Substitutions in a nanobody against SsrA-binding protein

The target is bacterial SsrA-binding protein: MVGRALEPSIQSISKNRKAHMRFTVLEAFEAGIVLKGFEVKSLRDGKVSLEEGVVRIDRGEAFLMNVHIPPYKHISHNVEYEPTRTRKLLMHREQINKISAQAQAKGLALFPLELYFKNGRAKVAVGMGKGKKAQDQREDIKKRDAEREIRRI

The starting nanobody, numbered sequentially like the target, is: EVQLVESGGGLVQPGGSLRLSCAASGRTFGILAMAWYRQAPGKGRELVAGILGGTITLYADSVKGRFTISRDNAKNTLYLQMNSLRPEDTAVYYCAASKRNLDVLNLDREENYDYWGQGTLVTVSS

The two are predicted to dock like this:
Amino acid sequence: MVGRALEPSIQSISKNRKAHMRFTVLEAFEAGIVLKGFEVKSLRDGKVSLEEGVVRIDRGEAFLMNVHIPPYKHISHNVEYEPTRTRKLLMHREQINKISAQAQAKGLALFPLELYFKNGRAKVAVGMGKGKKAQDQREDIKKRDAEREIRRI
Amino acid sequence: EVQLVESGGGLVQPGGSLRLSCAASGRTFGILAMAWYRQAPGKGRELVAGILGGTITLYADSVKGRFTISRDNAKNTLYLQMNSLRPEDTAVYYCAASKRNLDVLNLDREENYDYWGQGTLVTVSS
């Protein structure tokens, strides 16, 4: 007997809340992320900032930069830890090559959209998009405010 | 305005396979999220699979491992490869799309999809 269809379960860790204000997101990709064991524990506390994050492709590998993962509270005092250390992203080489070619050809930025657990593993949604001008960012804020006003009625 | 047209439905024996297609046309710029929903007779509409961008996917537990969602952004076409079909997969299958700024957790919320196709019937005869 087939059971009832259930909604899939994904556990959000952090969202880049300014990504859609800063960028027109044209494409998104899932990547794994190489973490230290204590970083995985720290992620479960959910206090990670993605807003300054940048994704960079270098010599056929993808990296997540400028993402702050706080030290786990029980980390040994003799472990040196840089919370914003550069972290390797895990994607198939074919995907990395395609993304690199697209981003270079169209002058697009790569950035983290969301960090989440999927089937118990940490994943990063990587966005690819074009930067917005300050005028466009203000227009997006106005639309969001107007939508909130309508809902209150 | 965005129009979505599904195709590829039909009658198939249990254990068989079908590939559904959904062509998007009109003002398709800005569609980042797409999904397949289904509705069996007498039941509510339920998520089958969702996709954010080109590779971020989400599946209902009942189809995981059997169905594969994919998207060709250049052609604005969404696909659902359905393998190992069962009689309980019998339903009308709908293509859905959103221009909203969805995150991964919100792919399974039906109310976040503003554009819907008319549906294609899949019948799995036991």

All structures and binding effects described here are inferred by computation, and none has been observed in an experiment.

Step 1 makes Val104Ile in CDR3, where valine lies against target Ile10, Glu114 and Tyr116. Predicted affinity rises, and this variant replaces the starting design as the reference. Isoleucine retains Ile10, Tyr116 and a backbone hydrogen bond to Glu114, though it stops packing against that glutamate. Its extra carbon probably fills the hydrophobic site better. Elsewhere, the binder gains contacts with target Ala5 and Leu6 and loses one with Ser12.

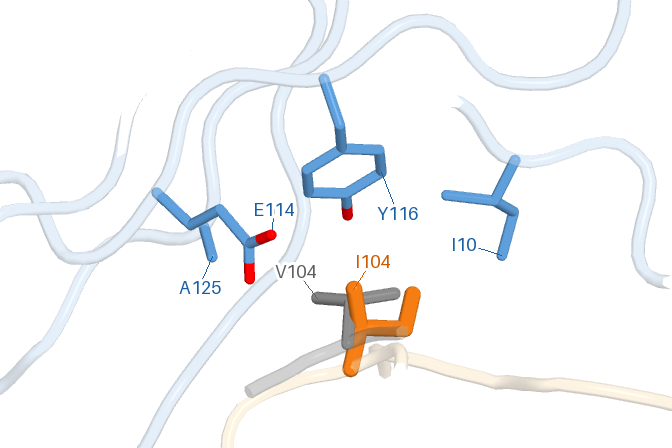
Val104Ile is shown with the old side chain gray, the new one orange, and target Ile10, Glu114, Tyr116 and Ala125 blue. Only one of the repeated predictions is pictured each time, with dashes for its possible hydrogen bonds; a bond that most other predictions lack is treated as absent in the text.

Step 2 tries Leu52Met in CDR2, at a leucine that only grazes target Ala28. The predicted effect is strongly negative, and the reference stands. No reliable binding pose emerges, and so slight an original contact does not explain the loss.

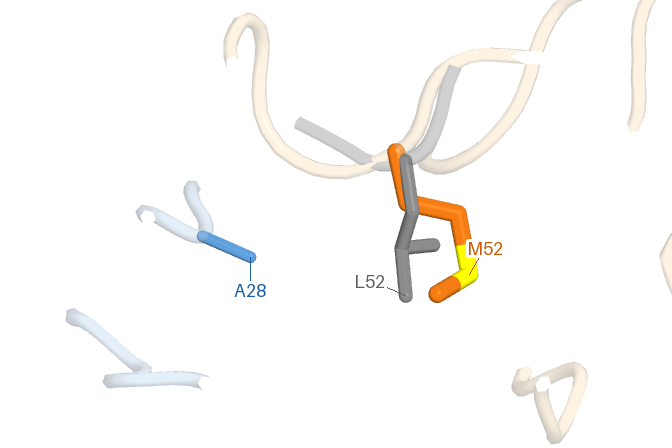
Leu52Met is overlaid on the earlier design's pose, beside target Ala28.

In step 3, Tyr59Trp enlarges a CDR2 residue in marginal contact with target Leu6. Predicted affinity falls, so tyrosine stays. The tryptophan meets target Glu7 and Pro8 and forms a backbone hydrogen bond with Glu7, but binder Thr57 and Lys64 lose their hydrogen bonds to target Lys118 and Asn119. Accommodating the larger ring may cost more than it returns.

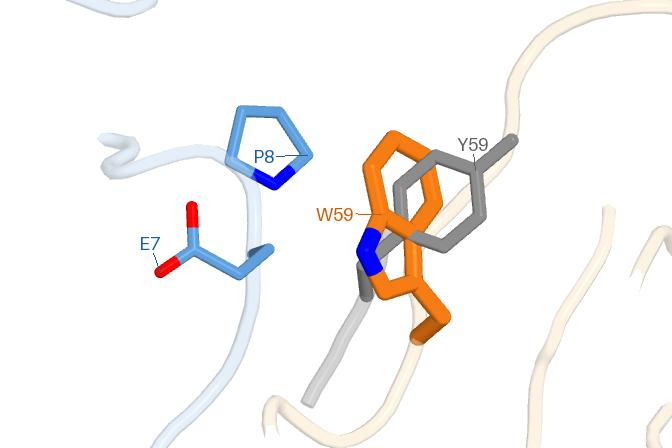
Tyr59Trp appears with target Glu7 and Pro8.

Step 4, Gly53Ala, adds a methyl group where CDR2 brushes target Glu27 and Ala28. It is predicted to be highly deleterious and is dropped. The complex cannot be modelled with confidence; perhaps the loop needs the small size or backbone freedom of glycine.

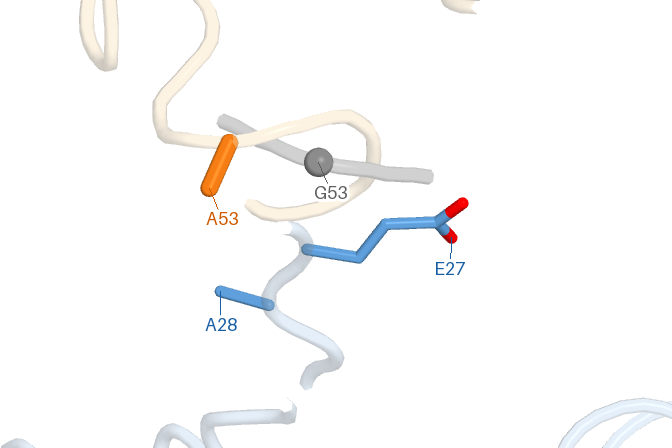
Gly53Ala is shown near target Glu27 and Ala28.

Step 5 makes Ile104Leu at the binder residue resting on target Ile10 and Tyr116. The predicted effect is negative, and isoleucine is retained. Leucine has the same partners and the same backbone bond to target Glu114, so the contacts do not explain the difference, although the position of the branch may affect fit.

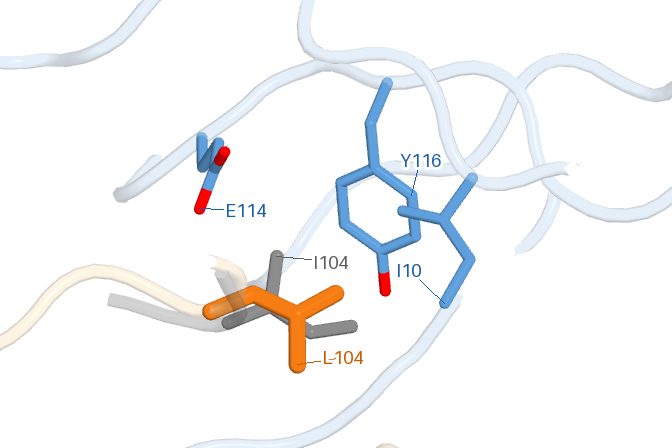
Ile104Leu is drawn among target Ile10, Glu114 and Tyr116.

Step 6 introduces Thr55Ile in CDR2, where threonine hydrogen-bonds to the backbone of target Glu30. Predicted affinity falls sharply, leaving the reference unchanged. The variant has no dependable pose. Isoleucine's side chain cannot form hydrogen bonds, which suggests that a polar group matters here.

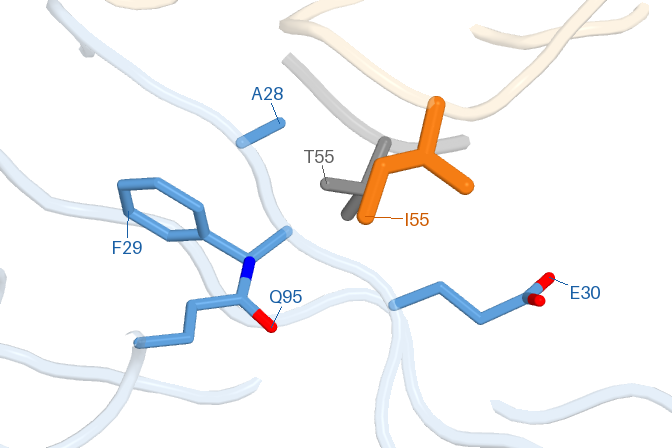
Thr55Ile is shown with target Ala28, Phe29, Glu30 and Gln95.

Step 7 combines Ile56Phe in CDR2 with Asn101His in CDR3. The isoleucine nestles among target Ala28, Phe29, Glu30 and Ala125, while the asparagine touches and hydrogen-bonds to target His20. The pair is predicted to be strongly deleterious and is discarded. No convincing complex results. Crowding by phenylalanine is plausible, but this step cannot separate the two substitutions.

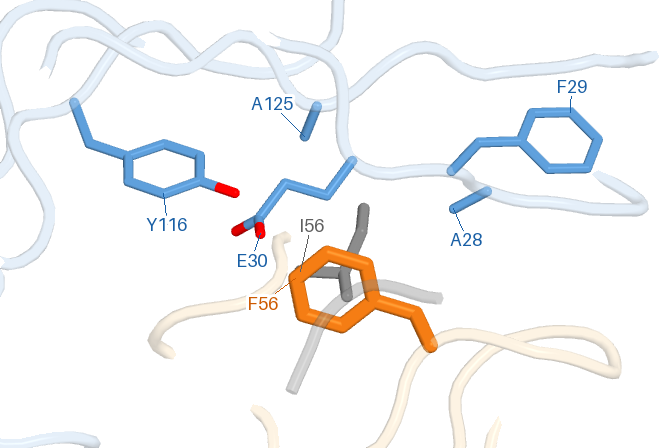
Ile56Phe appears with target Ala28, Phe29, Glu30, Tyr116 and Ala125.

In step 8, Asp103Pro replaces a CDR3 aspartate that forms a salt bridge with target Lys15 but also lies near the like charge of target Glu114. The predicted effect is positive, and the variant becomes the reference. Proline still touches Lys15. Binder Leu52 and Asn101 settle against target Ala28 and Leu113, while Gly54 and Asn101 lose hydrogen bonds. Relief of charge repulsion and a stiffer loop may outweigh the lost polar interactions.

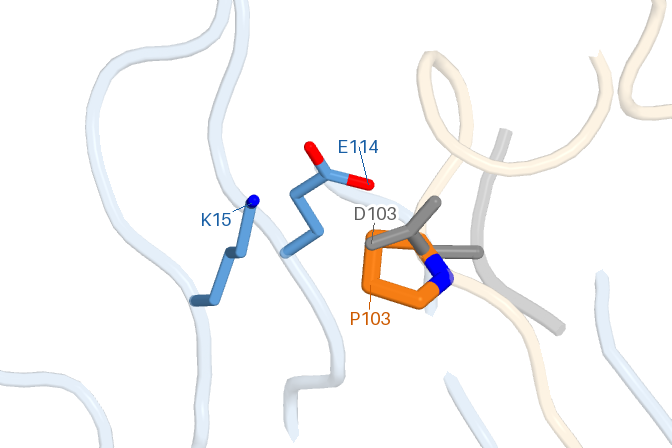
Asp103Pro is shown with target Lys15 and Glu114.

Step 9 makes Asp108Ile at a CDR3 residue lying against target Leu6. Predicted affinity falls, and aspartate stays. Isoleucine finds no additional partner. Binder Gly54 regains a hydrogen bond to target Glu27, but contacts with target Ala5, Ala28 and Leu113 are lost, suggesting an unfavorable shift in how the binder sits.

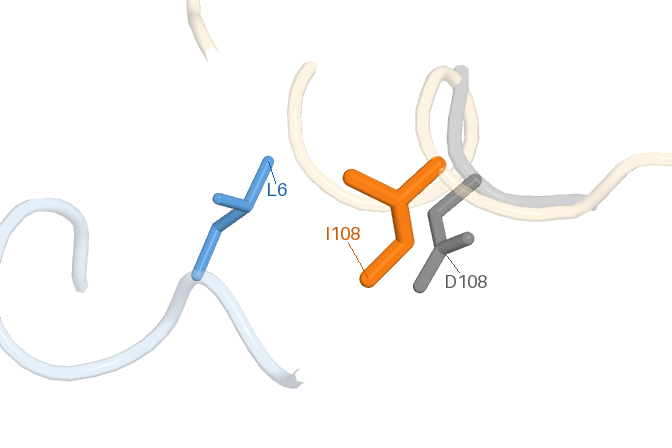
Asp108Ile is drawn beside target Leu6.

Step 10, Glu111Pro, alters a CDR3 residue with no persistent contact to the target. The predicted effect is strongly negative, so glutamate is kept. Proline makes no lasting contact either, and the interface offers no explanation. Its rigid backbone might distort the loop.

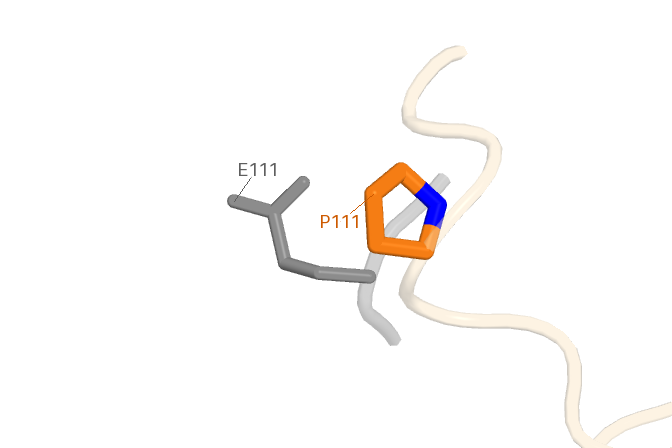
Glu111Pro is shown with no target residue close enough to draw.

Step 11 tries Pro103Leu, replacing the binder proline that leans on target Lys15. The substitution is predicted to be deleterious and is not kept. Leucine reaches both Lys15 and Glu114, and binder Asn101 returns to target His20, but the packing gained in step 8 disappears. Since leucine is also uncharged, proline's advantage probably involves its shape or rigidity.

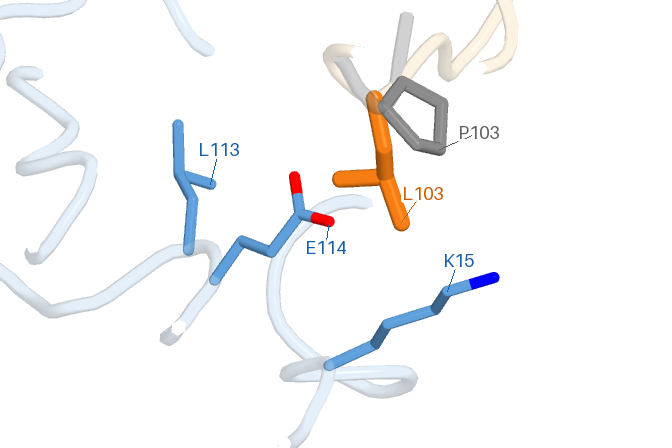
Pro103Leu appears with target Lys15, Leu113 and Glu114.

Step 12 pairs Leu58Asn with Tyr59Asp in CDR2. In the reference, the leucine rests on target Leu6, and the tyrosine skims Ala5 and Leu6. Predicted affinity falls steeply, and neither change is retained. Binder Asn58 touches target Ile10, Asp59 has no stable partner, and the binder loses hydrogen bonds to target Glu30 and Ala5 along with packing on Leu113. Losing nonpolar surface may unsettle this region, though either substitution could be responsible.

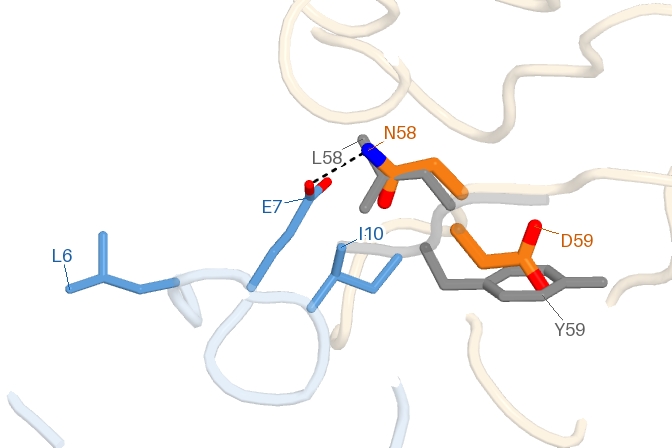
Leu58Asn and Tyr59Asp are shown with target Leu6, Glu7 and Ile10.

In step 13, Leu32Gly removes a CDR1 side chain that sits against target Val25 and Glu27. The predicted effect is large and negative, and the reference holds. The binder can no longer be placed reliably, plausibly because glycine cannot supply leucine's packing.

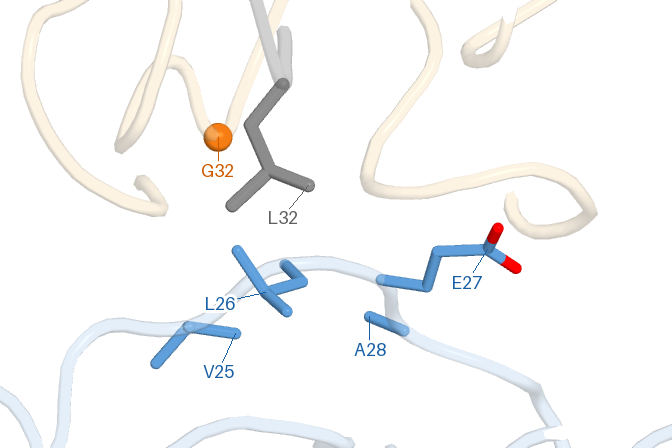
Leu32Gly is drawn with target Val25, Leu26, Glu27 and Ala28.

Step 14 makes Ile56Trp at the binder position surrounded by target Ala28, Phe29, Glu30 and Ala125. It is predicted to be severely deleterious, so isoleucine remains. There is no trustworthy pose to inspect, but the indole ring is probably too large for this site.

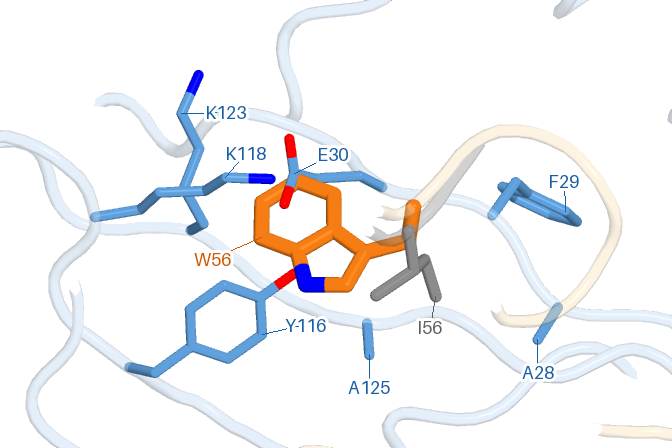
Ile56Trp is overlaid on the earlier design's pose, with target residues including Ala28, Phe29, Glu30 and Ala125.

Step 15 tests Leu32His, again at the binder leucine next to target Val25 and Glu27. Predicted affinity falls greatly, and the variant is set aside. Its placement on the target is uncertain. Taken with the glycine result, this suggests that the position needs aliphatic bulk, which a polar ring does not provide.

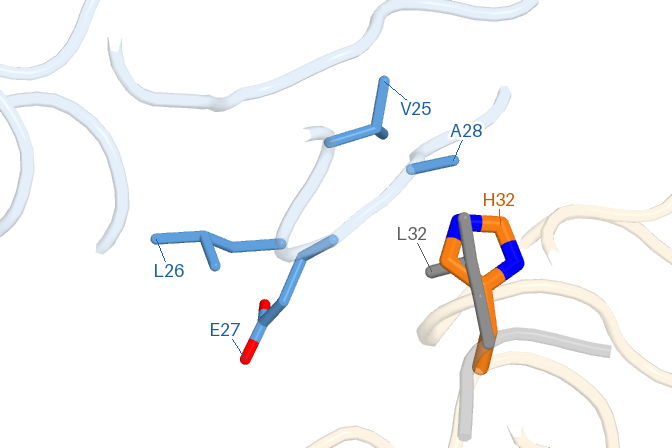
Leu32His appears beside target Val25, Leu26, Glu27 and Ala28.

Step 16 combines Leu52Met and Asn101Tyr, at binder residues that now touch target Ala28 and Leu113, respectively. The pair is predicted to be beneficial and enters the reference. Methionine keeps the Ala28 contact, tyrosine spans target Val25 and Leu113, and binder Leu32 exchanges target Glu27 for Leu26. The aromatic ring may cover this hydrophobic patch better. However, tyrosine is not tested alone, and the background has gained Pro103 since methionine fared poorly in step 2, so the credit belongs to the pair.

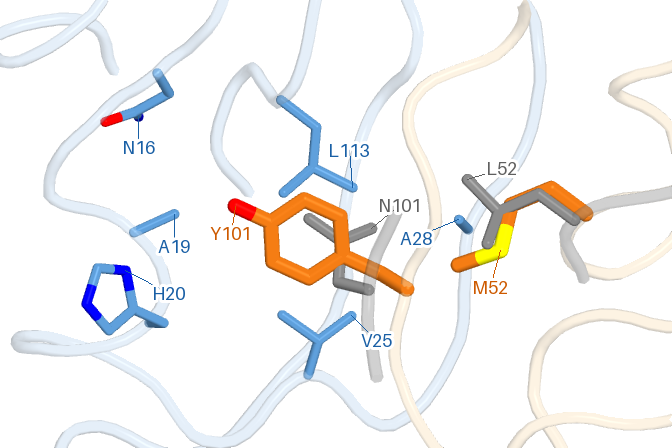
Asn101Tyr and Leu52Met are shown with target residues including His20, Val25, Ala28 and Leu113.

Step 17 makes Ile56Phe by itself, where the binder's isoleucine still contacts target Ala28, Phe29, Glu30 and Ala125. The predicted effect is strongly negative, and the reference is unchanged. Phenylalanine keeps only Glu30. Binder Tyr101 picks up target Ala28 and Ala125, but Leu32 leaves target Leu26 and Thr57 loses a hydrogen bond to target Lys118. As with tryptophan, the ring seems not to fit.

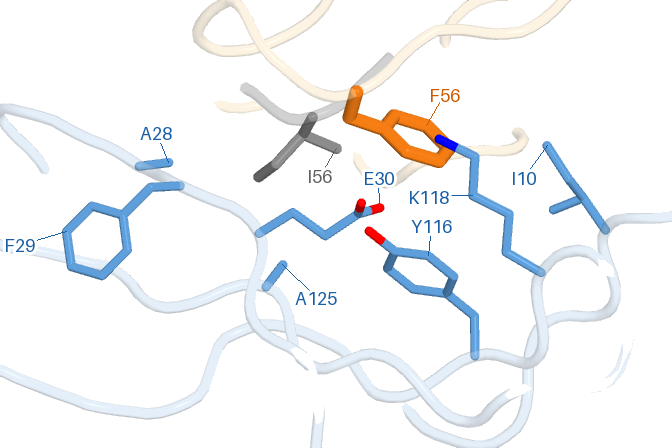
Ile56Phe is drawn with target residues including Ala28, Phe29, Glu30, Lys118 and Ala125.

Step 18 introduces Thr55Asn and Thr57Tyr. Binder Thr55 hydrogen-bonds to the backbone of target Glu30, and Thr57 bonds to target Lys118 through both backbone and side chain. The pair is predicted to be roughly neutral and is not adopted. Asparagine preserves the Glu30 bond and touches target Phe29, tyrosine keeps only the backbone bond to Lys118, and binder Gly54 gains a backbone bond with target Ala28. Gains and losses may cancel.

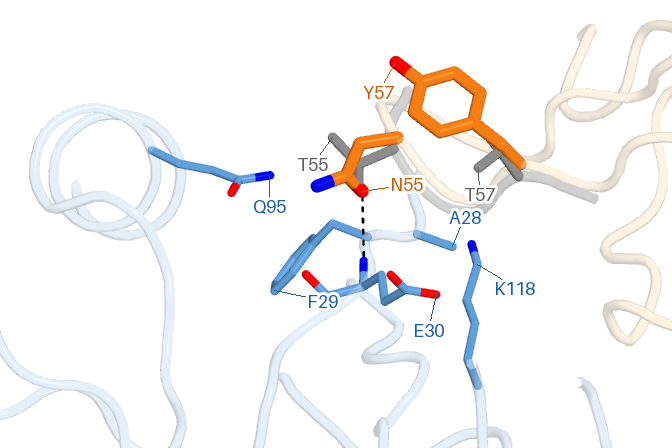
Thr55Asn and Thr57Tyr appear with target Ala28, Phe29, Glu30, Gln95 and Lys118.

The best design overall is the reference from step 16, carrying Leu52Met, Asn101Tyr, Asp103Pro and Val104Ile. Its interface is modelled with confidence, and its predicted affinity is far above that of the start.

Its sequence is: EVQLVESGGGLVQPGGSLRLSCAASGRTFGILAMAWYRQAPGKGRELVAGIMGGTITLYADSVKGRFTISRDNAKNTLYLQMNSLRPEDTAVYYCAASKRYLPILNLDREENYDYWGQGTLVTVSS

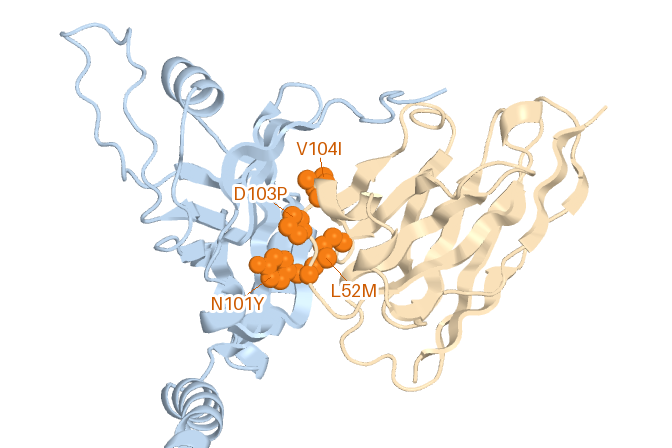
The whole final complex shows the target in pale blue and the binder in pale orange, with side chains that differ from the start as orange spheres.

Against this target, the predictions favor closely fitted hydrophobic side chains supported by hydrogen bonds. In CDR3, they prefer isoleucine to valine or leucine at position 104, against target Ile10 and Tyr116, and proline to aspartate or leucine at 103, beside target Lys15. Tyrosine at 101, over target Val25 and Leu113, is favored together with methionine at CDR2 position 52, on target Ala28.

In the other loops, the predictions favor keeping leucine at 32 against target Val25, glycine at 53, and isoleucine at 56 among target Ala28, Phe29, Glu30 and Ala125. Position 55 appears to need a small polar side chain that can bond to the backbone of target Glu30, while position 57 holds target Lys118 through its own backbone with either side chain tried.

The predictions argue against aromatic rings at binder position 56, glycine or histidine at 32, isoleucine at 55 or 108, tryptophan at 59, and asparagine at 58 combined with aspartate at 59. They also disfavor proline at 111, a reminder that a residue with no steady partner on the target can still matter to predicted binding.